# Substitutions in a minibinder for D-mannonate oxidoreductase

The target is an NAD-binding D-mannonate oxidoreductase from Gammaproteobacteria.

Target sequence: MTTIVDSNLPVARPSWDHSRLESRIVHLGCGAFHRAHQALYTHHLLESTDSDWGICEVNLMPGNDRVLIENLKKQQLLYTVAEKGAESTELKIIGSMKEALHPEIDGCEGILNAMARPQTAIVSLTVTEKGYCADAASGQLDLITR

Starting binder: MTFRVVIVVRRRKDDDDDDDDDDDFSATASMRFPVSDDNASALPRLVGRALRHALRLLRKGRGTATVTLRKVR

Backbone model:
């Protein structure tokens, strides 16, 4: 629940724009865990190195998973984390996402092409009984690989 | 080209409510998959195979499986 409470909070912004990024990672399952870990760590590498590694986010399931992709597209692939220190709260805009795709929006061919591109170095995913109905996600992959 | 596929499975026991926090099952499988044709259509099939392997290792238990396919060479 976000309210406008303190407009004076510092906001750390990426020093790069999306043109620096290549979709080196295609990640299936852009949930809170991914945004708190892999995507954040990738952002930190962009801050501290010459990395061009960006993430192509893919959600396969209908409903909220599609809505998340739509929202990421609307906010230009940026999202905000709040880092609490001992004396202050700092807002940080995360800029490690290059693309956000969903088969109902971008087509199954769009997903296949993203995984297949030469610049793609890693395809990753996390499955749990809670996160992505693993049987349903496997079924979606079967449909797009036929 | 060749992909290194790493599947890490962490699975909780289903017979307890939370008392066995030290005995969680964890397994790692690492294998190489050559992709001999030059087209990228083989990669989605490899992803599907890796996902089905991860689901088999979970055996419908509680837990997570992380699958990473990394291009080598």
């Amino acid at each position: 629940m976000t309210t406008i409470v303190d407009s004076n909070l510092p906001v750390a912004r990426p020093s790069w724009d999306h043109s620096r990024l290549e979709s080196r990672i295609v990640h299936l399952g852009c949930g809170a865990f991914h945004r708190a870990h892999q995507a954040l760590y990738t952002h930190h590498l962009l801050e501290s190195t010459d990395s061009d590694w960006g993430i192509c986010e893919v959600n396969l399931m209908p409903g909220n998973d599609r809505v998340l992709i739509e929202n990421l597209k609307k906010q230009q692939l940026l999202y905000t984390v709040a880092e609490k220190g001992a004396e202050s709260t700092e807002l940080k805009i995360i800029g490690s996402m290059k693309e956000a795709l969903h088969p109902e929006i971008d087509g199954c061919e769009g997903i296949l092409n993203a995984m297949a591109r030469p610049q793609t170095a890693i395809v990753s995913l996390t499955v749990t009984e809670k996160g992505y109905c693993a049987d349903a996600a496997s079924g979606q992959l079967d449909l797009i690989t036929r | 080209m060749t992909f290194r596929v790493v599947i890490v499975v962490r699975r909780r026991k289903d017979d307890d409510d939370d008392d066995d926090d030290d005995d969680d099952f964890s397994a790692t499988a690492s294998m190489r998959f050559p992709v001999s044709d030059d087209n990228a259509s083989a990669l989605p099939r490899l992803v599907g195979r890796a996902l089905r392997h991860a689901l088999r290792l979970l055996r419908k238990g509680r837990g997570t499986a992380t699958v990473t396919l990394r291009k080598v060479r």

Every structure and binding outcome described here is computed, not measured.

## The first strand and the helix

Q: The binder's Phe3, in its first strand, makes no lasting target contact. What does p.Phe3Trp do?

A: The variant ranks far better and becomes the incumbent, the design that later variants build on and are compared with. Trp3 packs against target Thr120 and Ala121, probably because its larger ring spans a gap. Binder Val47, Leu58 and Lys71 also gain packing.

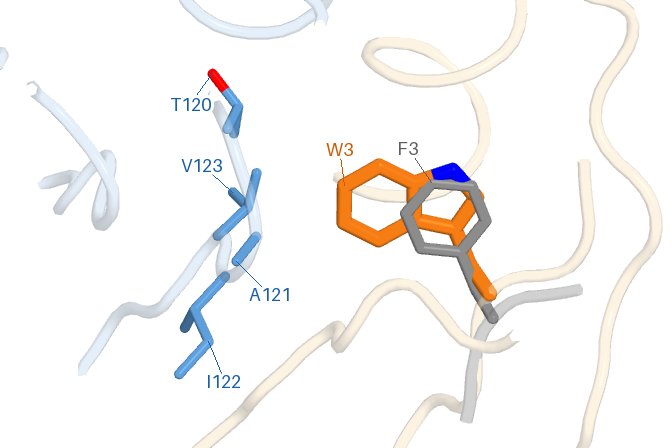
The p.Phe3Trp site by target Thr120 to Val123, with the old side chain gray, the new one orange and target residues blue. Dashes in these pictures mark polar contacts in a single prediction; the description keeps to bonds found in a majority of the models.

Q: In the binder's helix, Ala54 grazes target Val127, while Leu55 rests on Val127, Ala134 and Asp135. How do p.Ala54Asn and p.Leu55Phe fare together?

A: They rank far worse, and no reliable complex emerges. A polar amide beside valine could be costly, as could a bulky ring in leucine's place.

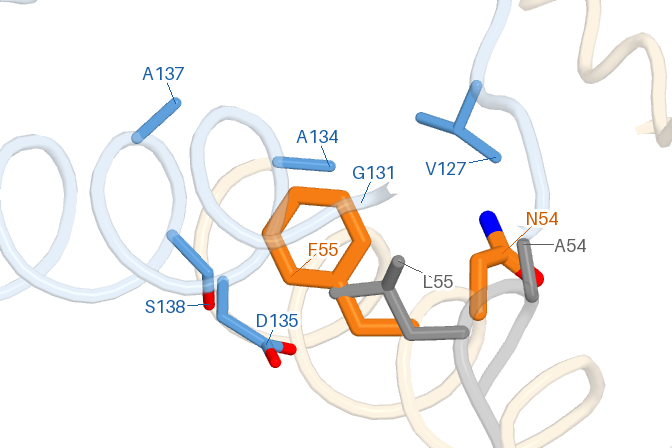
The p.Ala54Asn and p.Leu55Phe sites, overlaid on the earlier pose, near target Val127, Ala134 and Asp135.

Q: Binder Trp3 touches target Thr120 and Ala121, loop residue Ala40 has no steady partner, and helical Leu51 meets target Leu125 and Ser138. What follows from p.Trp3Ser, p.Ala40Tyr and p.Leu51Thr?

A: Binding is predicted to weaken greatly, with no trustworthy pose. Serine and threonine both give up nonpolar surface, a plausible cause, though tyrosine may contribute.

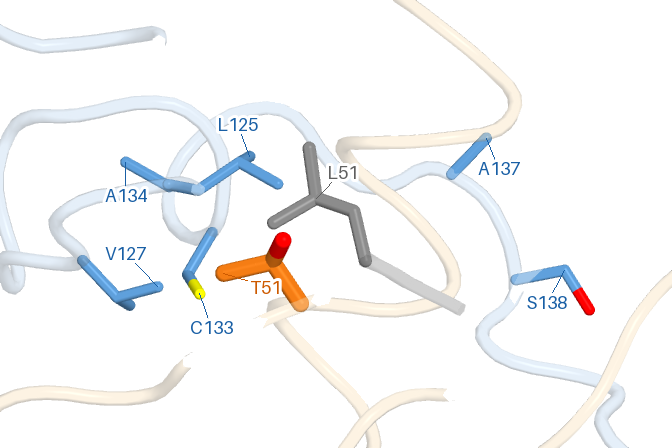
The p.Leu51Thr site near target Leu125, Val127 and Ser138.

Q: The binder's helical Arg52 forms a salt bridge with target Asp142. Val67, in its third strand, pairs backbones with target Leu125 and packs against it. What about p.Arg52Lys with p.Val67Lys?

A: This variant ranks far worse and cannot be placed confidently. Lysine preserves the charge at 52, so a new charge against Leu125 is the likelier problem, although neither is tested alone.

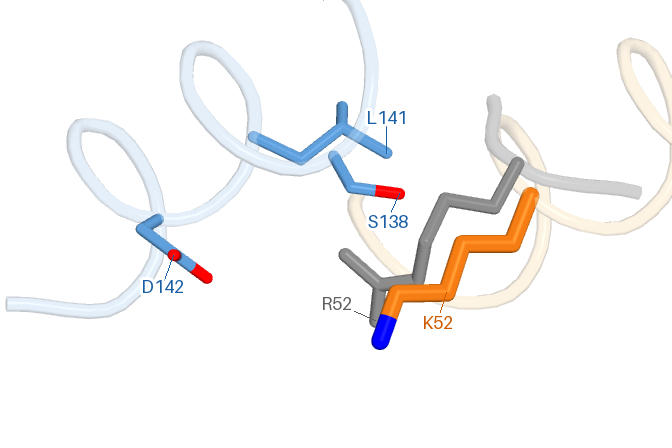
The p.Arg52Lys site near target Ser138, Leu141 and Asp142.

Q: Binder Ala54 only brushes target Val127. Does p.Ala54Gly matter?

A: It ranks worse. Gly54 has no stable contact, and binder Trp3 loses target Ala121, although binder Leu51 gains Ala134. Glycine's flexibility may loosen the helix.

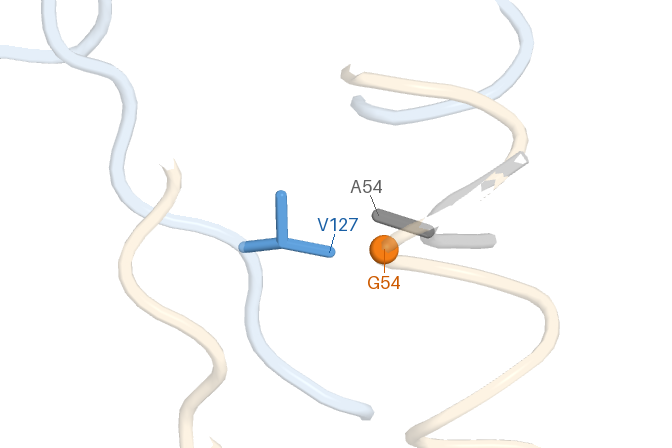
The p.Ala54Gly site beside target Val127.

## The third strand and the start of the helix

Q: Thr64, early in the binder's third strand, lightly touches target Val127 and Thr128. How does p.Thr64Trp compare?

A: Predicted binding weakens. Trp64 packs on target Phe33 and Thr128, so the contacts alone do not explain the decline.

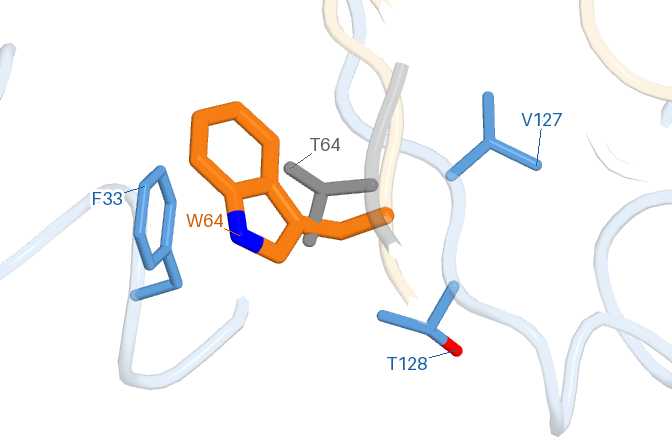
The p.Thr64Trp site with target Phe33, Val127 and Thr128.

Q: Next door, binder Gly63 hydrogen-bonds through its backbone to target Glu129. What happens with p.Gly63Ile?

A: The variant ranks far worse, without a credible pose. A bulky, branched side chain may not fit where the chains approach so closely.

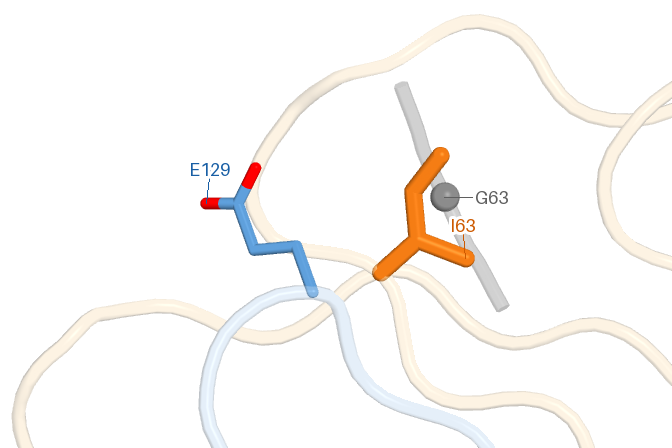
The p.Gly63Ile site beside target Glu129.

Q: Early in the binder's helix, Leu43 lies against target Met115. What is the effect of p.Leu43Phe?

A: A large weakening of binding is predicted. Phe43 keeps Met115 and reaches target Val123, but binder Val47 loses target Leu141. The rigid ring may shift the helix.

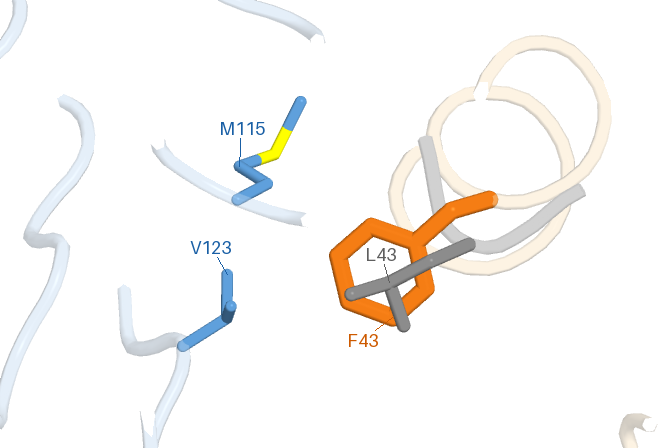
The p.Leu43Phe site with target Met115 and Val123.

Q: The binder's helical Ser41 hydrogen-bonds to the backbone of target Thr145, and Thr64 skims target Val127 and Thr128. How do p.Ser41Ala and p.Thr64Leu perform?

A: The pair ranks better and becomes the incumbent. Ala41 merely brushes Thr145, while Leu64 packs on target Phe33 and Thr126. Leucine may fit there better than tryptophan, and alanine favors helices, so either could be responsible.

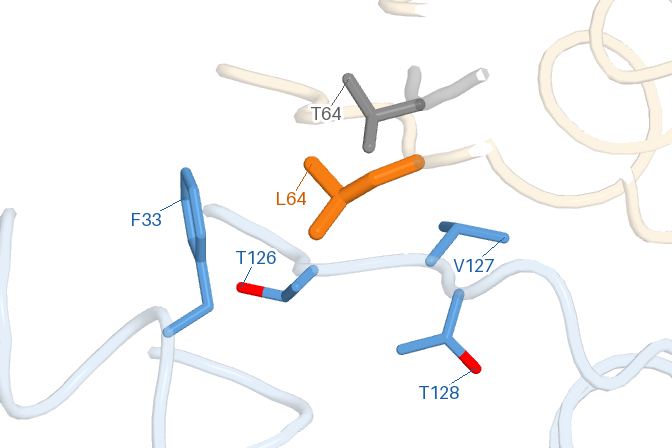
The p.Thr64Leu site with target Phe33 and Thr126 to Thr128.

Q: Binder Ala40 grazes target Ala116, and Val67 pairs with and packs on target Leu125. Farther along the third strand, Lys71 bonds to the backbones of target Pro118, Thr120 and Ala121. What comes of p.Ala40Val, p.Val67Ala and p.Lys71Arg?

A: Together they rank far worse. Val40 packs on Ala116, Ala67 retains its contacts, and Arg71 adds backbone bonds to target Ala116 and Arg117. However, the salt bridge from binder Arg52 to target Asp142 disappears. That loss, or alanine's thinner cover of Leu125, may outweigh the additions.

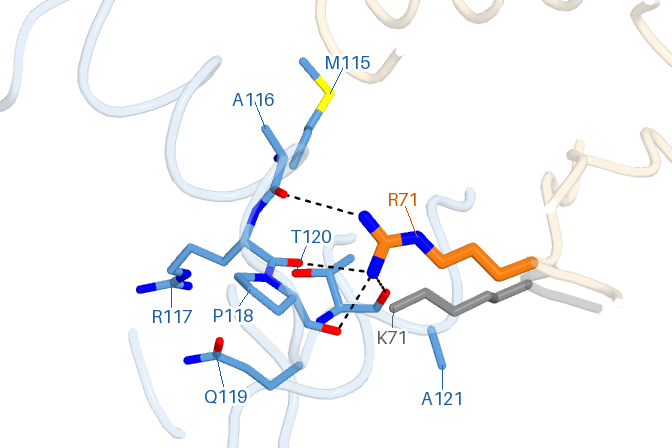
The p.Lys71Arg site along target Met115 to Ala121.

## The helix face and the connecting loop

Q: Binder Leu51 contacts target Leu125, Val127 and Ser138, while Gly63 pairs with the backbone of target Glu129. Where do p.Leu51Arg and p.Gly63Ser land?

A: They rank about level with the incumbent, which stays. Arg51 packs on Leu125 and Ser138 and hydrogen-bonds to the latter, its long stem perhaps standing in for leucine. Ser63 loses the Glu129 pairing and just touches target Thr128. Binder Leu58 gains Thr128 as Leu55 loses target Ala134, so gains and losses may cancel.

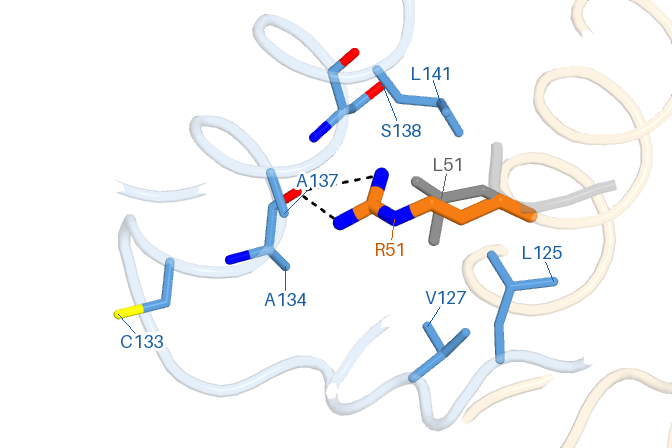
The p.Leu51Arg site near target Leu125, Val127 and Ser138.

Q: Gly61, in the loop after the binder's helix, is in faint contact with target Glu129. What does p.Gly61Pro bring?

A: It ranks far worse, and no dependable pose is found. Proline restricts the backbone and may prevent the turn into the third strand.

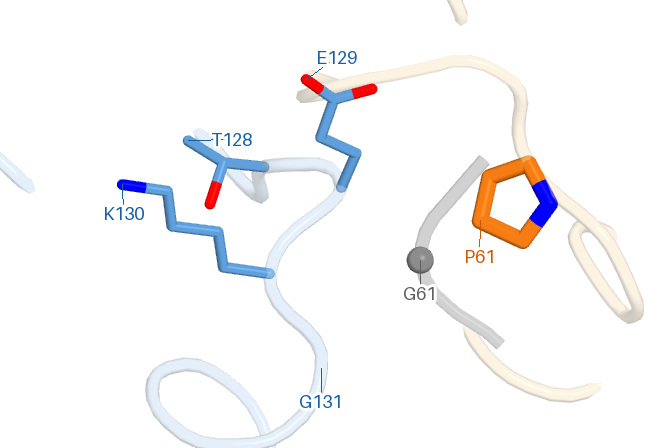
The p.Gly61Pro site, overlaid on the earlier pose, near target Thr128 to Gly131.

Q: Binder Leu43 still sits against target Met115. How does p.Leu43Tyr do?

A: Binding is predicted to weaken sharply, even though Tyr43 touches both Met115 and target Ala116. Taken with phenylalanine, this suggests that aromatic rings suit the spot poorly.

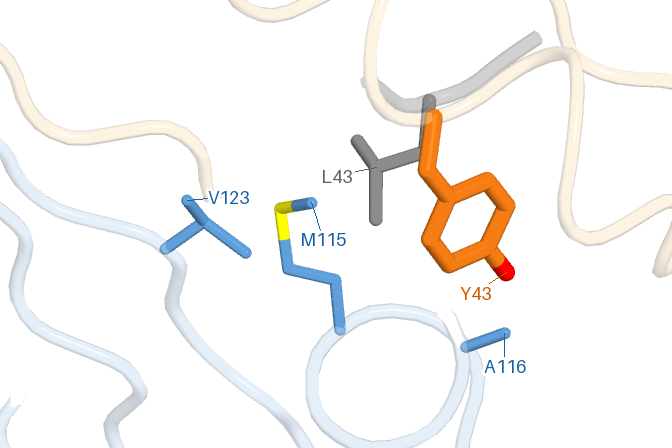
The p.Leu43Tyr site with target Met115, Ala116 and Val123.

## Along the helix and the third strand

Q: In the binder's helix, Ala41 and Gly48 hardly touch target Thr145 and Leu141, respectively. Arg70, in the third strand, packs on target Ile122. What results from p.Ala41Arg, p.Gly48Leu and p.Arg70Leu?

A: The combination is predicted to strengthen binding and takes over as incumbent. Arg41 packs on target Leu112, Thr145 and Arg146 and bonds to the Arg146 backbone. Leu48 covers target Ser138, Leu141 and Asp142, while Leu70 keeps Ile122. Filling empty space along the helix plausibly helps, but no single substitution can be credited.

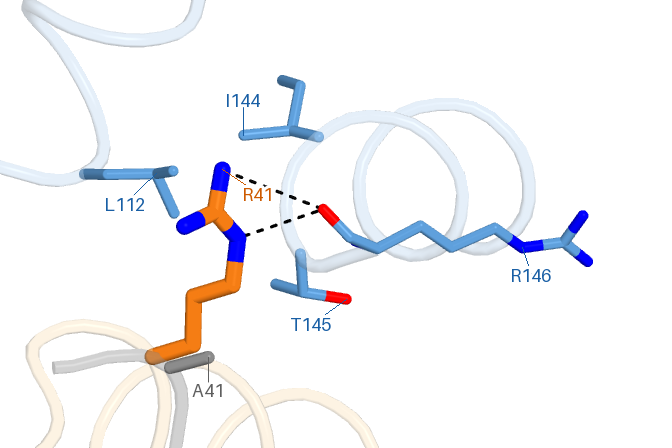
The p.Ala41Arg site with target Leu112 and Ile144 to Arg146.

Q: The binder's helical Arg45 bonds to the backbone of target Thr145, Leu51 packs on target Val127 and Ser138, and loop residue Arg62 leans on target Glu129. What do p.Arg45Lys, p.Leu51Val and p.Arg62Gln do?

A: This variant ranks worse. Lys45 packs on Thr145 without the hydrogen bond, Val51 trades Ser138 for target Leu125, and Gln62 lets go of Glu129. Binder Trp3 also slips from target Thr120 and Ala121 to Val123. Shorter reach at any of the substituted positions could be the cause.

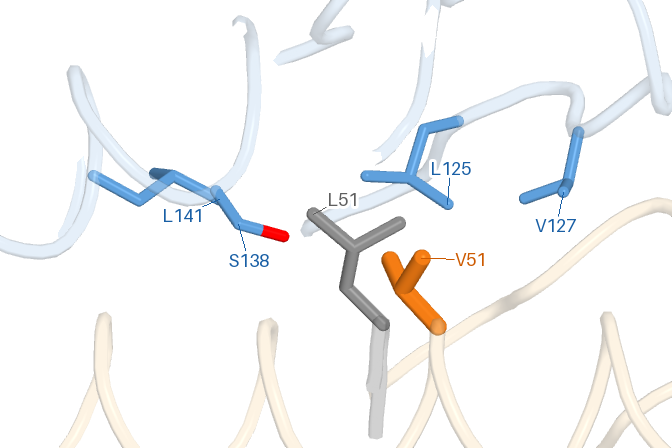
The p.Leu51Val site with target Leu125, Val127, Ser138 and Leu141.

Q: Binder Lys71 bonds to the backbones of target Pro118, Thr120 and Ala121 and packs on Ala121. What does p.Lys71Arg do alone?

A: The ranking is essentially unchanged, and the incumbent stays. Arg71 makes the same contacts, so either basic side chain seems to serve. The earlier decline involving this substitution therefore probably owed more to p.Ala40Val or p.Val67Ala.

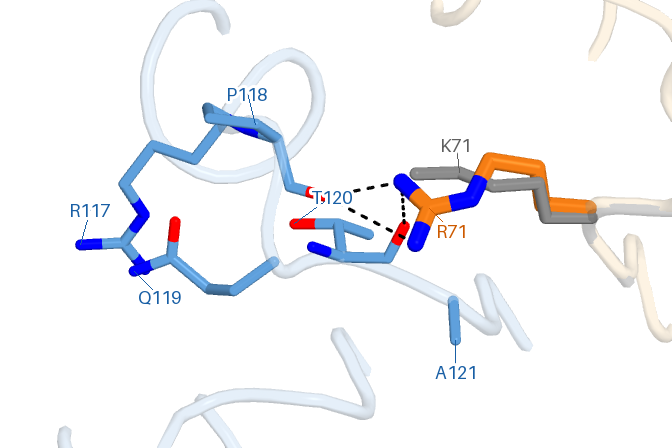
The p.Lys71Arg site along target Arg117 to Ala121.

## The whole interface

The best design carries p.Phe3Trp, p.Ser41Arg, p.Gly48Leu, p.Thr64Leu and p.Arg70Leu. It ranks far better than the start, and its interface is predicted with confidence.

Final binder: MTWRVVIVVRRRKDDDDDDDDDDDFSATASMRFPVSDDNARALPRLVLRALRHALRLLRKGRGLATVTLLKVR

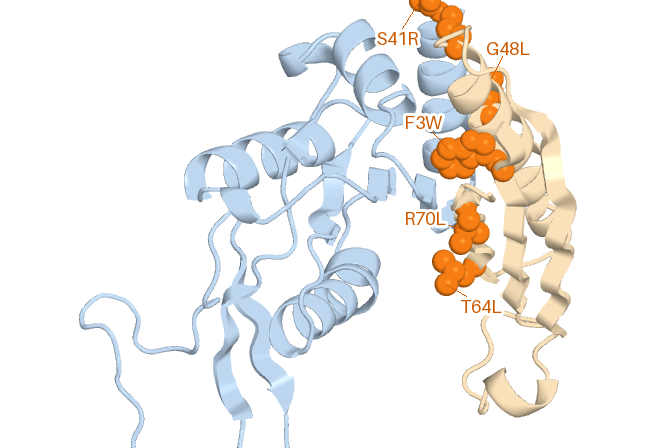
The final complex, with the target pale blue, the binder pale orange and side chains that differ from the start as orange spheres.

The predictions favor a binder strand whose positions 63, 65, 67, 69 and 71 pair backbones with the target stretch from Glu129 back to Ala121. Along that strand, the favored design has glycine at 63, leucine at 64 and 70, valine at 67, and lysine or arginine at 71. Tryptophan at binder position 3, against target Thr120 and Ala121, is the clearest individual gain.

On the binder's helix, the predictions favor aliphatic side chains at 43, 47, 48, 51 and 55, covering target Met115, Val123, Leu125, Val127, Ala134 and Leu141. Arginines at binder positions 41, 45 and 52 reach the backbones of target Arg146 and Thr145 and the charge of Asp142, although their separate value is untested.

The substitutions to avoid, by these predictions, are phenylalanine or tyrosine at binder position 43, glycine at 54, proline at 61, isoleucine at 63 and tryptophan at 64. Shortening the side chain at 51, or shrinking or charging the one at 67, is also suspect, though seen only in combinations. Fit appears to matter more than simply touching more of the target.